Mutations in a nanobody directed at an Acidaminococcus excisionase-family protein

The nanobody covers a largely helical surface of its target, an excisionase-family DNA binding domain-containing protein from Acidaminococcus, where aromatic and aliphatic side chains lie among polar and charged ones. All structures are predicted, and each binding outcome is computed from the modelled interface rather than measured.

Target sequence: MIEQKLFSVQQAAREYFCGKISRAKIYQLVQQNQIESIHVGKRILIPESSLDSFCQLNSTVPNREKEVV

Starting nanobody: QVQLQQSGGGLVQAGGSLRLSCAASGRTSVILRDGWFRQAPGKEREFVGGILKFTGKTTYADSVRGRFTISRDDAKATVYLQMNSLKPEDTAVYYCATLVLDLDSDDLKPYVIWGQGTQVTVSS

In silico complex, binder last:
């Protein structure tokens, strides 16, 4: 069994991202399903693996869609 | 916008070593991961290895595991690829790639910025 840390949104901001990504941005990423989370009642818990996956490069690199104006 | 400047590369005999560098500069978007890819003539670009910015965790393609090592110097905003025990099949153009998050974007979707590429040639 693999143990992994579950992060609150505040813990993800302060501890995982070292203050570089705010709580508000992390909530937005969760709402957009860019970071997988677990909802326990009103709480949002984020497995470390979900944060790691958000930060991964994959072998298929997406095009830069933001240059479409 | 983040810009990547590669250095290193060149010609080396089989069994030799090279170190590639990739220096990030420009606007401070959040870097999520640095990685290395390579492309040999007539082949698709393939993943070589990567390092997560916030955890330092590394991953490598099976073909280079044990021979290549990724490291990072945060003070210089530079990532390195140490290539040891080089083989002719390592010959390729090597690209650094950095996954960035633009905090000012509306959708907060990460995107990749590529270095210019550097040739590595391993002679037998």
């Amino acid at each position: 069994m693999i143990e992994q840390k579950l992060f609150s949104v505040q813990q993800a901001a302060r501890e995982y991202f070292c203050g570089k990504i705010s709580r508000a941005k992390i909530y937005q990423l969760v709402q957009q399903n860019q970071i997988e989370s677990i909802h326990v009642g009103k709480r949002i818990l984020i497995p470390e693996s979900s944060l790691d996956s958000f930060c991964q490069l994959n072998s298929t690199v997406p095009n830069r869609e933001k240059e479409v104006v | 916008q983040v810009q990547l400047q590669q250095s290193g590369g060149g010609l080396v005999q089989a069994g030799g070593s090279l170190r590639l560098s990739c220096a990030a500069s420009g606007r401070t978007s959040v870097i999520l991961r640095d990685g290395w890819f390579r492309q040999a003539p007539g082949k698709e670009r393939e993943f070589v290895g990567g390092i997560l910015k916030f955890t330092g965790k590394t991953t490598y393609a099976d073909s280079v595991r044990g021979r290549f090592t990724i490291s990072r110097d945060d003070a210089k905003a530079t990532v390195y690829l140490q290539m040891n025990s080089l083989k002719p099949e390592d010959t390729a153009v090597y690209y650094c790639a950095t996954l960035v998050l633009d905090l000012d974007s509306d959708d907060l979707k990460p995107y990749v910025i590529w270095g210019q590429g550097t040739q590595v040639t391993v002679s037998s």

Numbering is sequential along each chain, with no antibody scheme applied. Every mutation is in the binder, and each mutant is compared with the baseline, the best design up to that point.

1. The mutation p.Val112Thr adds a hydroxyl in CDR3, where valine only grazes target Leu57, Val61 and Arg64. The predicted effect is negative. Threonine brushes target Leu57 and Asn58, and binder Phe37 reaches that leucine, but binder Phe54, Leu103 and Tyr111 lose packing on target Tyr16, Ile21 and Arg64, respectively. These scattered losses may matter more than the local change.

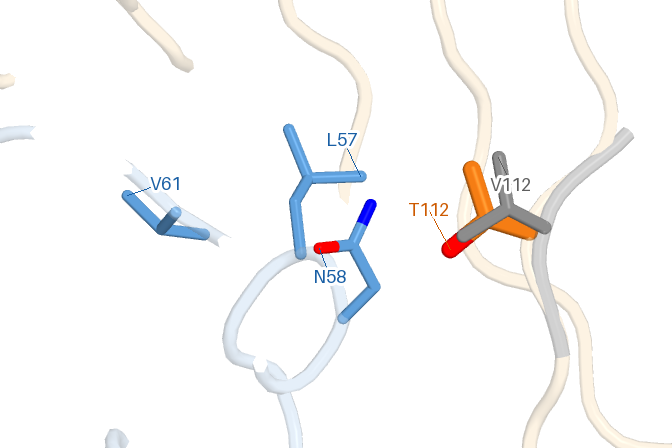
The site of p.Val112Thr with target Leu57, Asn58 and Val61, showing the old side chain in gray, the new one in orange and target residues in blue. Dashes in these pictures mark polar contacts in a single prediction; the text counts only contacts that most of the models share.

2. In CDR3, p.Leu99Arg replaces a leucine resting against target Cys55 and Leu57. Predicted affinity is essentially unchanged, and the baseline stays. Arginine hydrogen-bonds to the backbone of target Phe54 and packs against target Gln56. The pose shifts, adding contacts with target Leu57 and Thr60 while binder Arg33 loses its hold on target Cys55 and Gln56, so gains and losses plausibly cancel.

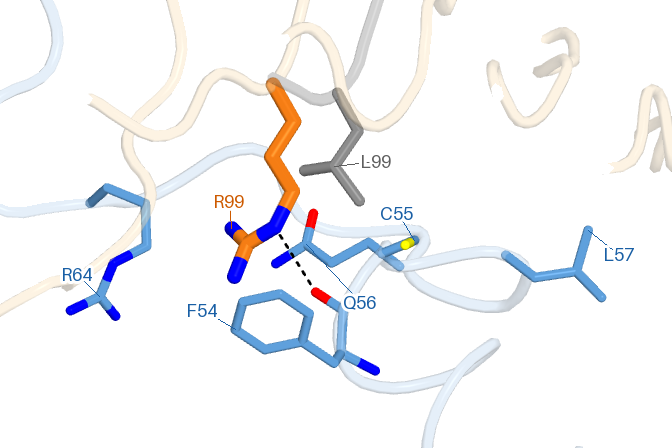
Close-up of p.Leu99Arg with target Phe54, Cys55, Gln56 and Leu57.

3. The CDR1 mutation p.Leu32Phe enlarges a side chain that lies against target Phe54 and Cys55. The modelled interface deteriorates sharply, and no reliable pose emerges. A rigid ring may be too bulky for a space that suits leucine.

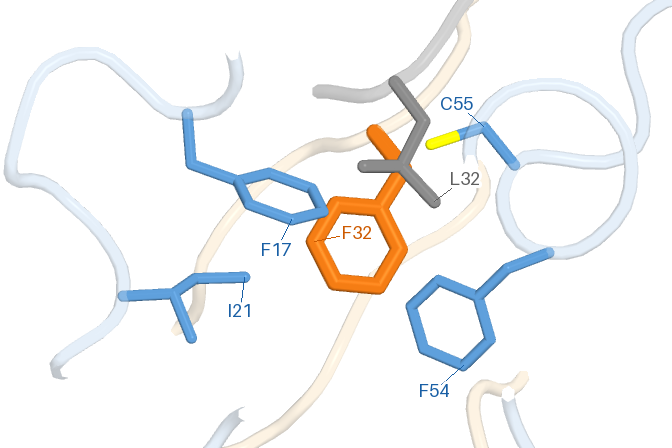
Target Phe17, Ile21, Phe54 and Cys55 around p.Leu32Phe.

4. This mutant combines p.Gly35Ala in CDR1 with p.Ile113Thr in CDR3, whose original residues lightly touch target Leu57 and Arg64, respectively. It is expected to be a much weaker binder, and its placement is uncertain. Such marginal contacts do not explain the decline, which cannot be assigned to either mutation.

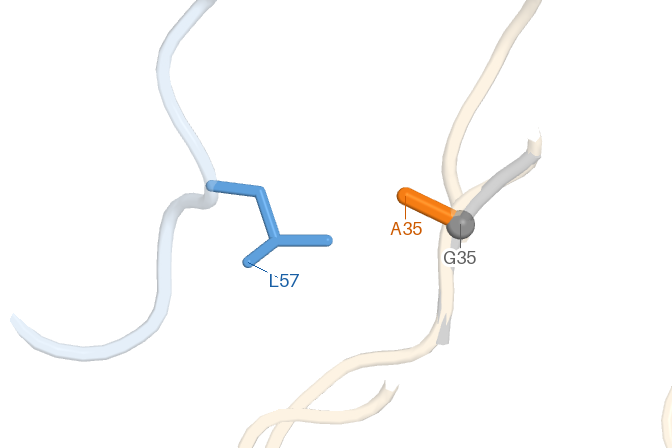
The p.Gly35Ala site near target Leu57, with the mutant overlaid on the baseline pose.

5. Two CDR3 mutations, p.Asp106Asn and p.Lys109Glu, remove one negative charge and turn a positive charge negative. Binder Asp106 makes a backbone hydrogen bond with target Gln28, while binder Lys109 skims target Gln34. Predicted affinity decreases greatly, leaving no dependable pose. Redistributing charge might disturb the loop, although the two effects are not separable.

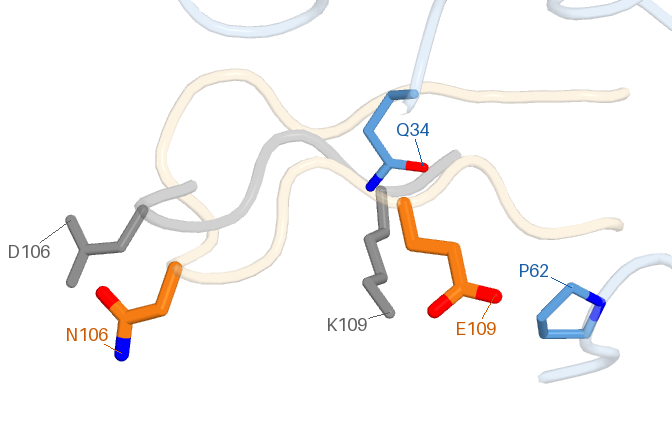
Close-up of p.Asp106Asn and p.Lys109Glu with target Gln34 and Pro62.

6. The mutation p.Leu108Phe alters a CDR3 residue that nestles against target Lys25, Gln28 and Leu29 and makes a backbone hydrogen bond with target Gln34. The modelled interaction gets weaker, and the binder cannot be placed with confidence. Both side chains are hydrophobic, so size or shape is the likelier difficulty.

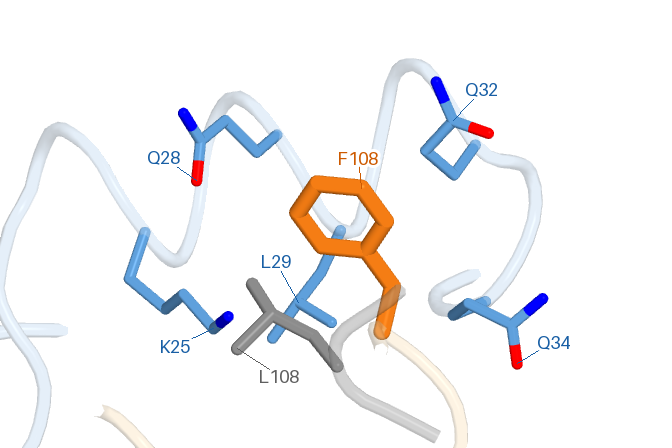
Target Lys25, Gln28, Leu29, Gln32 and Gln34 around p.Leu108Phe.

7. In CDR1, p.Arg33Asn shortens a side chain that lies along target Cys55, Gln56 and Leu57 and hydrogen-bonds to the glutamine. The predicted effect is negative, with no trustworthy pose. Asparagine may give up arginine's contacts without placing its amide where it can form a replacement.

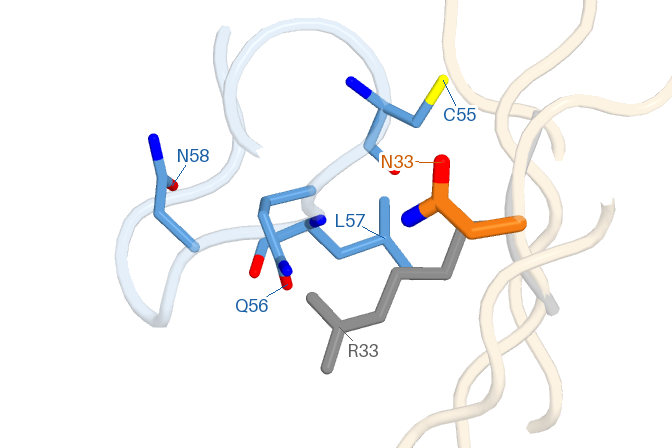
The p.Arg33Asn mutant overlaid on the baseline pose, with target Cys55, Gln56, Leu57 and Asn58.

8. Here p.Lys53Tyr in CDR2 accompanies p.Val112Thr in CDR3. The lysine has no consistent target contact, and the valine is at the fringe of target Leu57, Val61 and Arg64. Predicted affinity increases, and both mutations enter the baseline. Neither new residue touches the target steadily, and two contacts disappear: binder Arg33's hydrogen bond to target Gln56 and binder Tyr111's packing on target Arg64. The contacts therefore do not explain the gain. Comparison with mutant 1 implicates the tyrosine, at least alongside the threonine, perhaps through loop conformation.

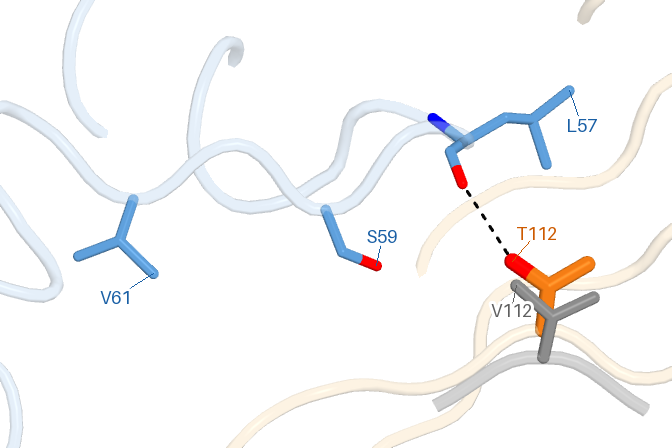
Close-up of p.Val112Thr with target Leu57, Ser59 and Val61.

9. The CDR2 mutation p.Lys57Arg preserves the charge of a lysine that forms salt bridges with target Glu48 and Asp52. The modelled interface deteriorates markedly. Arginine keeps only the bridge to target Asp52, suggesting that its broad guanidinium group fits the acidic pair less well than lysine's compact amine. Binder Asp106 also loses its backbone bond to target Gln28, although binder Arg33 regains its hydrogen bond and binder Phe37 meets target Ser59.

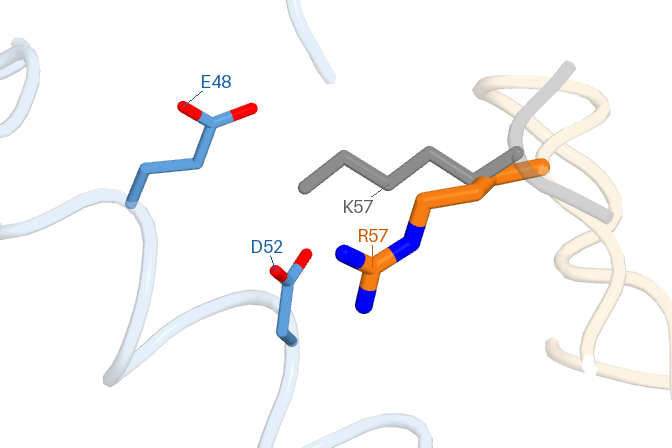
Target Glu48 and Asp52 beside p.Lys57Arg.

10. The mutation p.Asp107Trp introduces a large aromatic group in CDR3, where aspartate makes a backbone hydrogen bond with target Gln34. The mutant is expected to be a weaker binder. Tryptophan finds no lasting contact, and binder Leu103 leaves target Ile21, though binder Arg33 again bonds to target Gln56. Because a backbone bond is lost, the loop has probably moved.

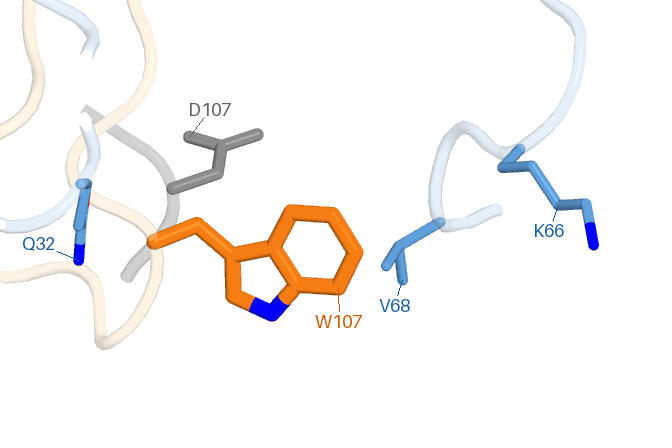
Close-up of p.Asp107Trp with target Gln32, Lys66 and Val68.

11. In CDR2, p.Thr55His replaces a small residue lying against target Tyr16. The modelled interaction gets much weaker. Histidine keeps that packing and adds a hydrogen bond to the tyrosine's backbone, but binder Leu52 parts from target Asp52 and binder Asp106 loses its bond to target Gln28. Accommodating the ring may cost more elsewhere than the new bond returns.

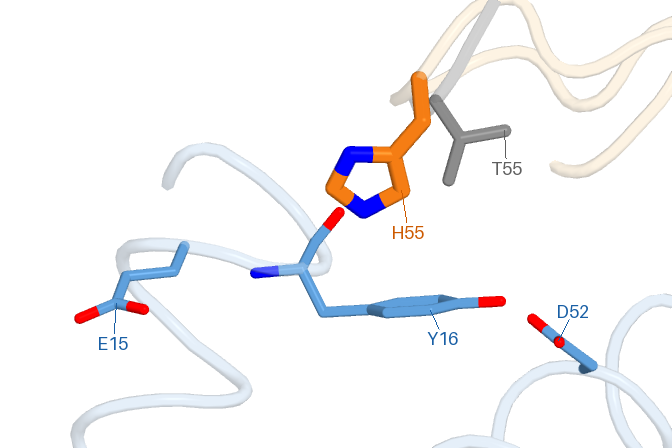
Target Glu15, Tyr16 and Asp52 around p.Thr55His.

12. The mutation p.Phe54Pro removes a CDR2 ring that contacts target Tyr16, Phe17 and Lys20. The predicted effect is strongly negative. Proline still touches both aromatic residues but misses the lysine, and binder Asp106 loses its bond to target Gln28. New contacts, from binder Arg33 to the backbone of target Gln56 and Ser59 and from binder Phe47 to target Thr60, do not compensate. Proline probably covers too little of the patch and may constrain the loop.

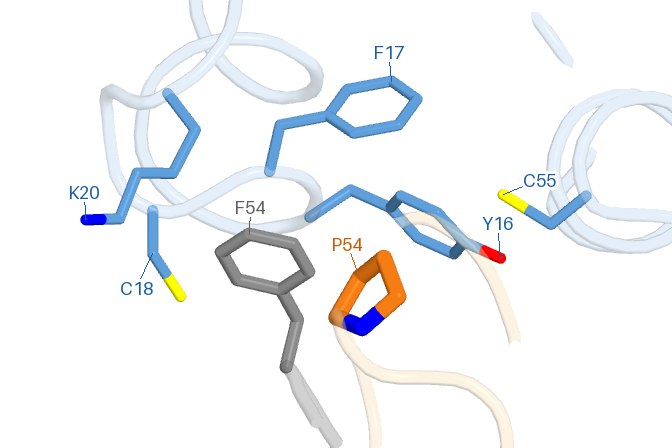
Close-up of p.Phe54Pro with target Tyr16, Phe17 and Lys20.

13. The mutation p.Leu99Asn puts an amide in place of the CDR3 leucine that rests on target Cys55 and Leu57. The modelled interface improves, and this mutant becomes the baseline. Asparagine retains packing on target Leu57 and hydrogen-bonds to the backbone of target Cys55, although binder Asp106 loses its bond to target Gln28. Arginine also reached the target backbone from here, but asparagine appears to do so without displacing the binder.

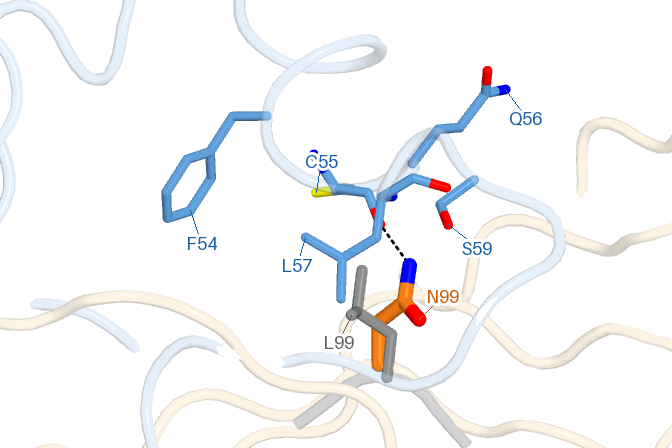
Target Phe54, Cys55, Gln56 and Leu57 around p.Leu99Asn.

14. The mutation p.Leu32Phe is applied to the updated baseline, in which the leucine still contacts target Phe54 and Cys55. Predicted affinity decreases steeply, and the pose is again unresolved. The intervening changes evidently do not make the ring tolerable.

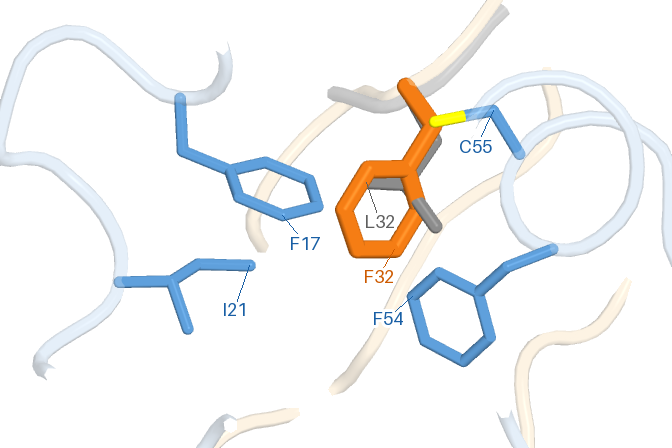
Close-up of p.Leu32Phe with target Phe17, Ile21, Phe54 and Cys55.

15. In CDR3, p.Leu101Glu places a carboxylate where leucine packs against target Ile21 and Phe54. The mutant is expected to be a far weaker binder and has no convincing pose. Burying a charge against these nonpolar residues would mean shedding water without gaining a partner, a likely cause.

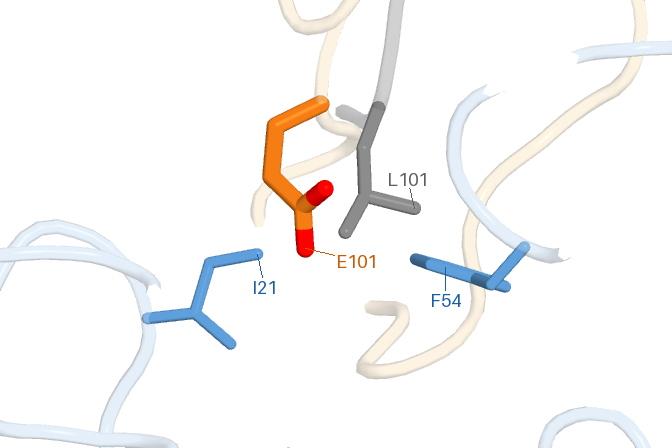
The p.Leu101Glu mutant overlaid on the baseline pose, with target Ile21 and Phe54.

16. This mutant pairs p.Leu32Phe with p.Asn99Thr. The leucine contacts target Phe54 and Cys55, while the asparagine bonds to the backbone of target Cys55 and touches target Leu57. The modelled interaction gets much weaker, and no pose is well supported. Since p.Leu32Phe alone has a similar effect, little can be concluded about threonine except that it provides no rescue.

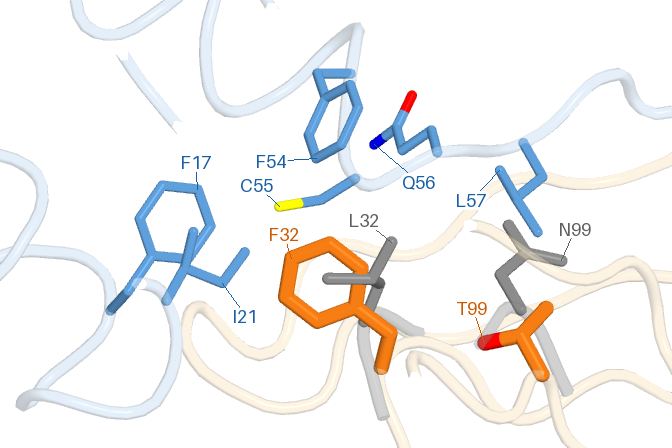
The sites of p.Leu32Phe and p.Asn99Thr with target Phe17, Ile21, Phe54, Cys55, Gln56 and Leu57.

17. The mutation p.Tyr111Trp enlarges a CDR3 aromatic residue that now just brushes target Leu57. The modelled interface deteriorates. Tryptophan packs on target Lys66, and binder Phe37 and Lys109 pick up target Pro62 and Gln34, respectively. However, binder Phe54 loses target Tyr16 and binder Pro110 loses target Leu57, so peripheral contacts seem to come at the expense of more useful packing.

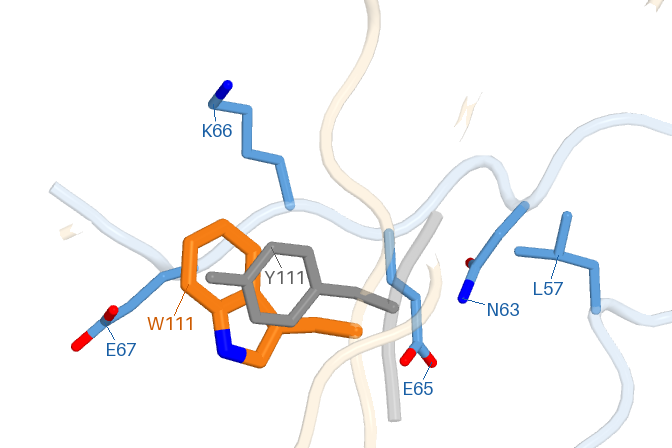
Close-up of p.Tyr111Trp with target Leu57, Asn63, Glu65, Lys66 and Glu67.

18. In CDR1, p.Arg33Ser truncates an arginine that by now packs only on target Gln56. Predicted affinity increases, and the serine joins the baseline. It hydrogen-bonds to the backbone of target Cys55, while binder Ala97 gains packing on target Leu57 and binder Lys57 on target Asp52; binder Pro110 loses target Leu57. The small hydroxyl may allow a closer fit. Shortening alone is an unlikely explanation given the asparagine result, although that came from an earlier baseline.

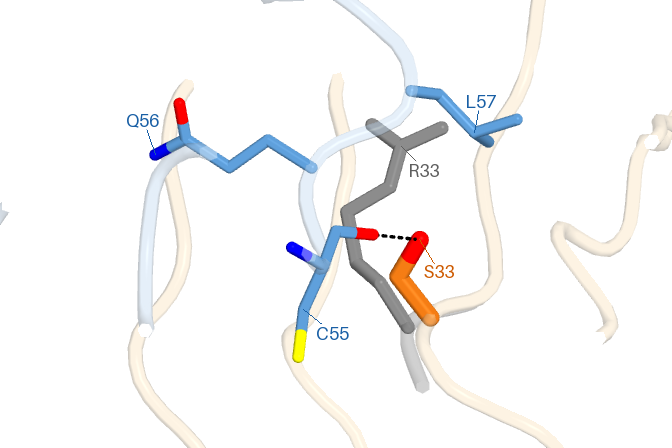
Target Cys55, Gln56 and Leu57 beside p.Arg33Ser.

19. The mutation p.Asp104Ser removes a charge from a CDR3 position with no persistent target contact. The predicted effect is neutral, and aspartate is retained. Serine makes no steady contact either, consistent with a position that contributes little to the interface.

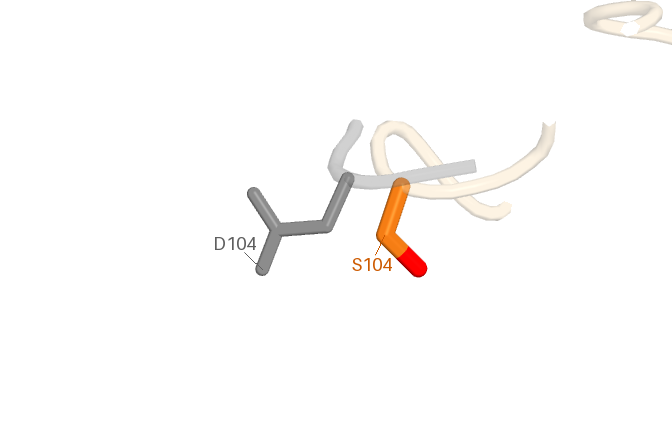
Close-up of p.Asp104Ser, with no target residue near enough to be drawn.

The best design overall is mutant 18, carrying p.Arg33Ser, p.Lys53Tyr, p.Leu99Asn and p.Val112Thr. Its interface is modelled with confidence, and it is expected to be a much stronger binder than the starting nanobody.

Final nanobody: QVQLQQSGGGLVQAGGSLRLSCAASGRTSVILSDGWFRQAPGKEREFVGGILYFTGKTTYADSVRGRFTISRDDAKATVYLQMNSLKPEDTAVYYCATNVLDLDSDDLKPYTIWGQGTQVTVSS

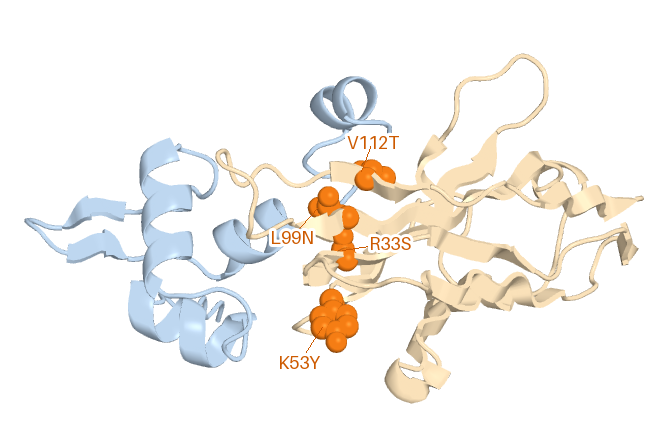
The whole final complex, with the target in pale blue, the binder in pale orange and side chains that differ from the start as orange spheres.

For this target, the predictions favor closely fitted hydrophobic side chains: binder Leu32 on target Phe54 and Cys55, binder Leu101 on target Phe54, and binder Leu108 against target Lys25, Gln28 and Leu29. In CDR2 they favor aromatic Phe54 and small Thr55 at the target Tyr16 patch, with Lys57 bridging target Glu48 and Asp52. Short polar residues at the binder's positions 33 and 99, specifically serine and asparagine, suit the backbone of target Cys55. Binder Tyr53 and Thr112 are supported as a pair. Binder Val30, Leu52, Ala97, Leu103 and Pro110 add packing but remain untested.

The predictions disfavor aromatic rings at binder positions 32 and 108, an acid at 101, proline at 54, histidine at 55, arginine at 57 and tryptophan at 107 or 111. They reward a new contact mainly when the surrounding fit is preserved.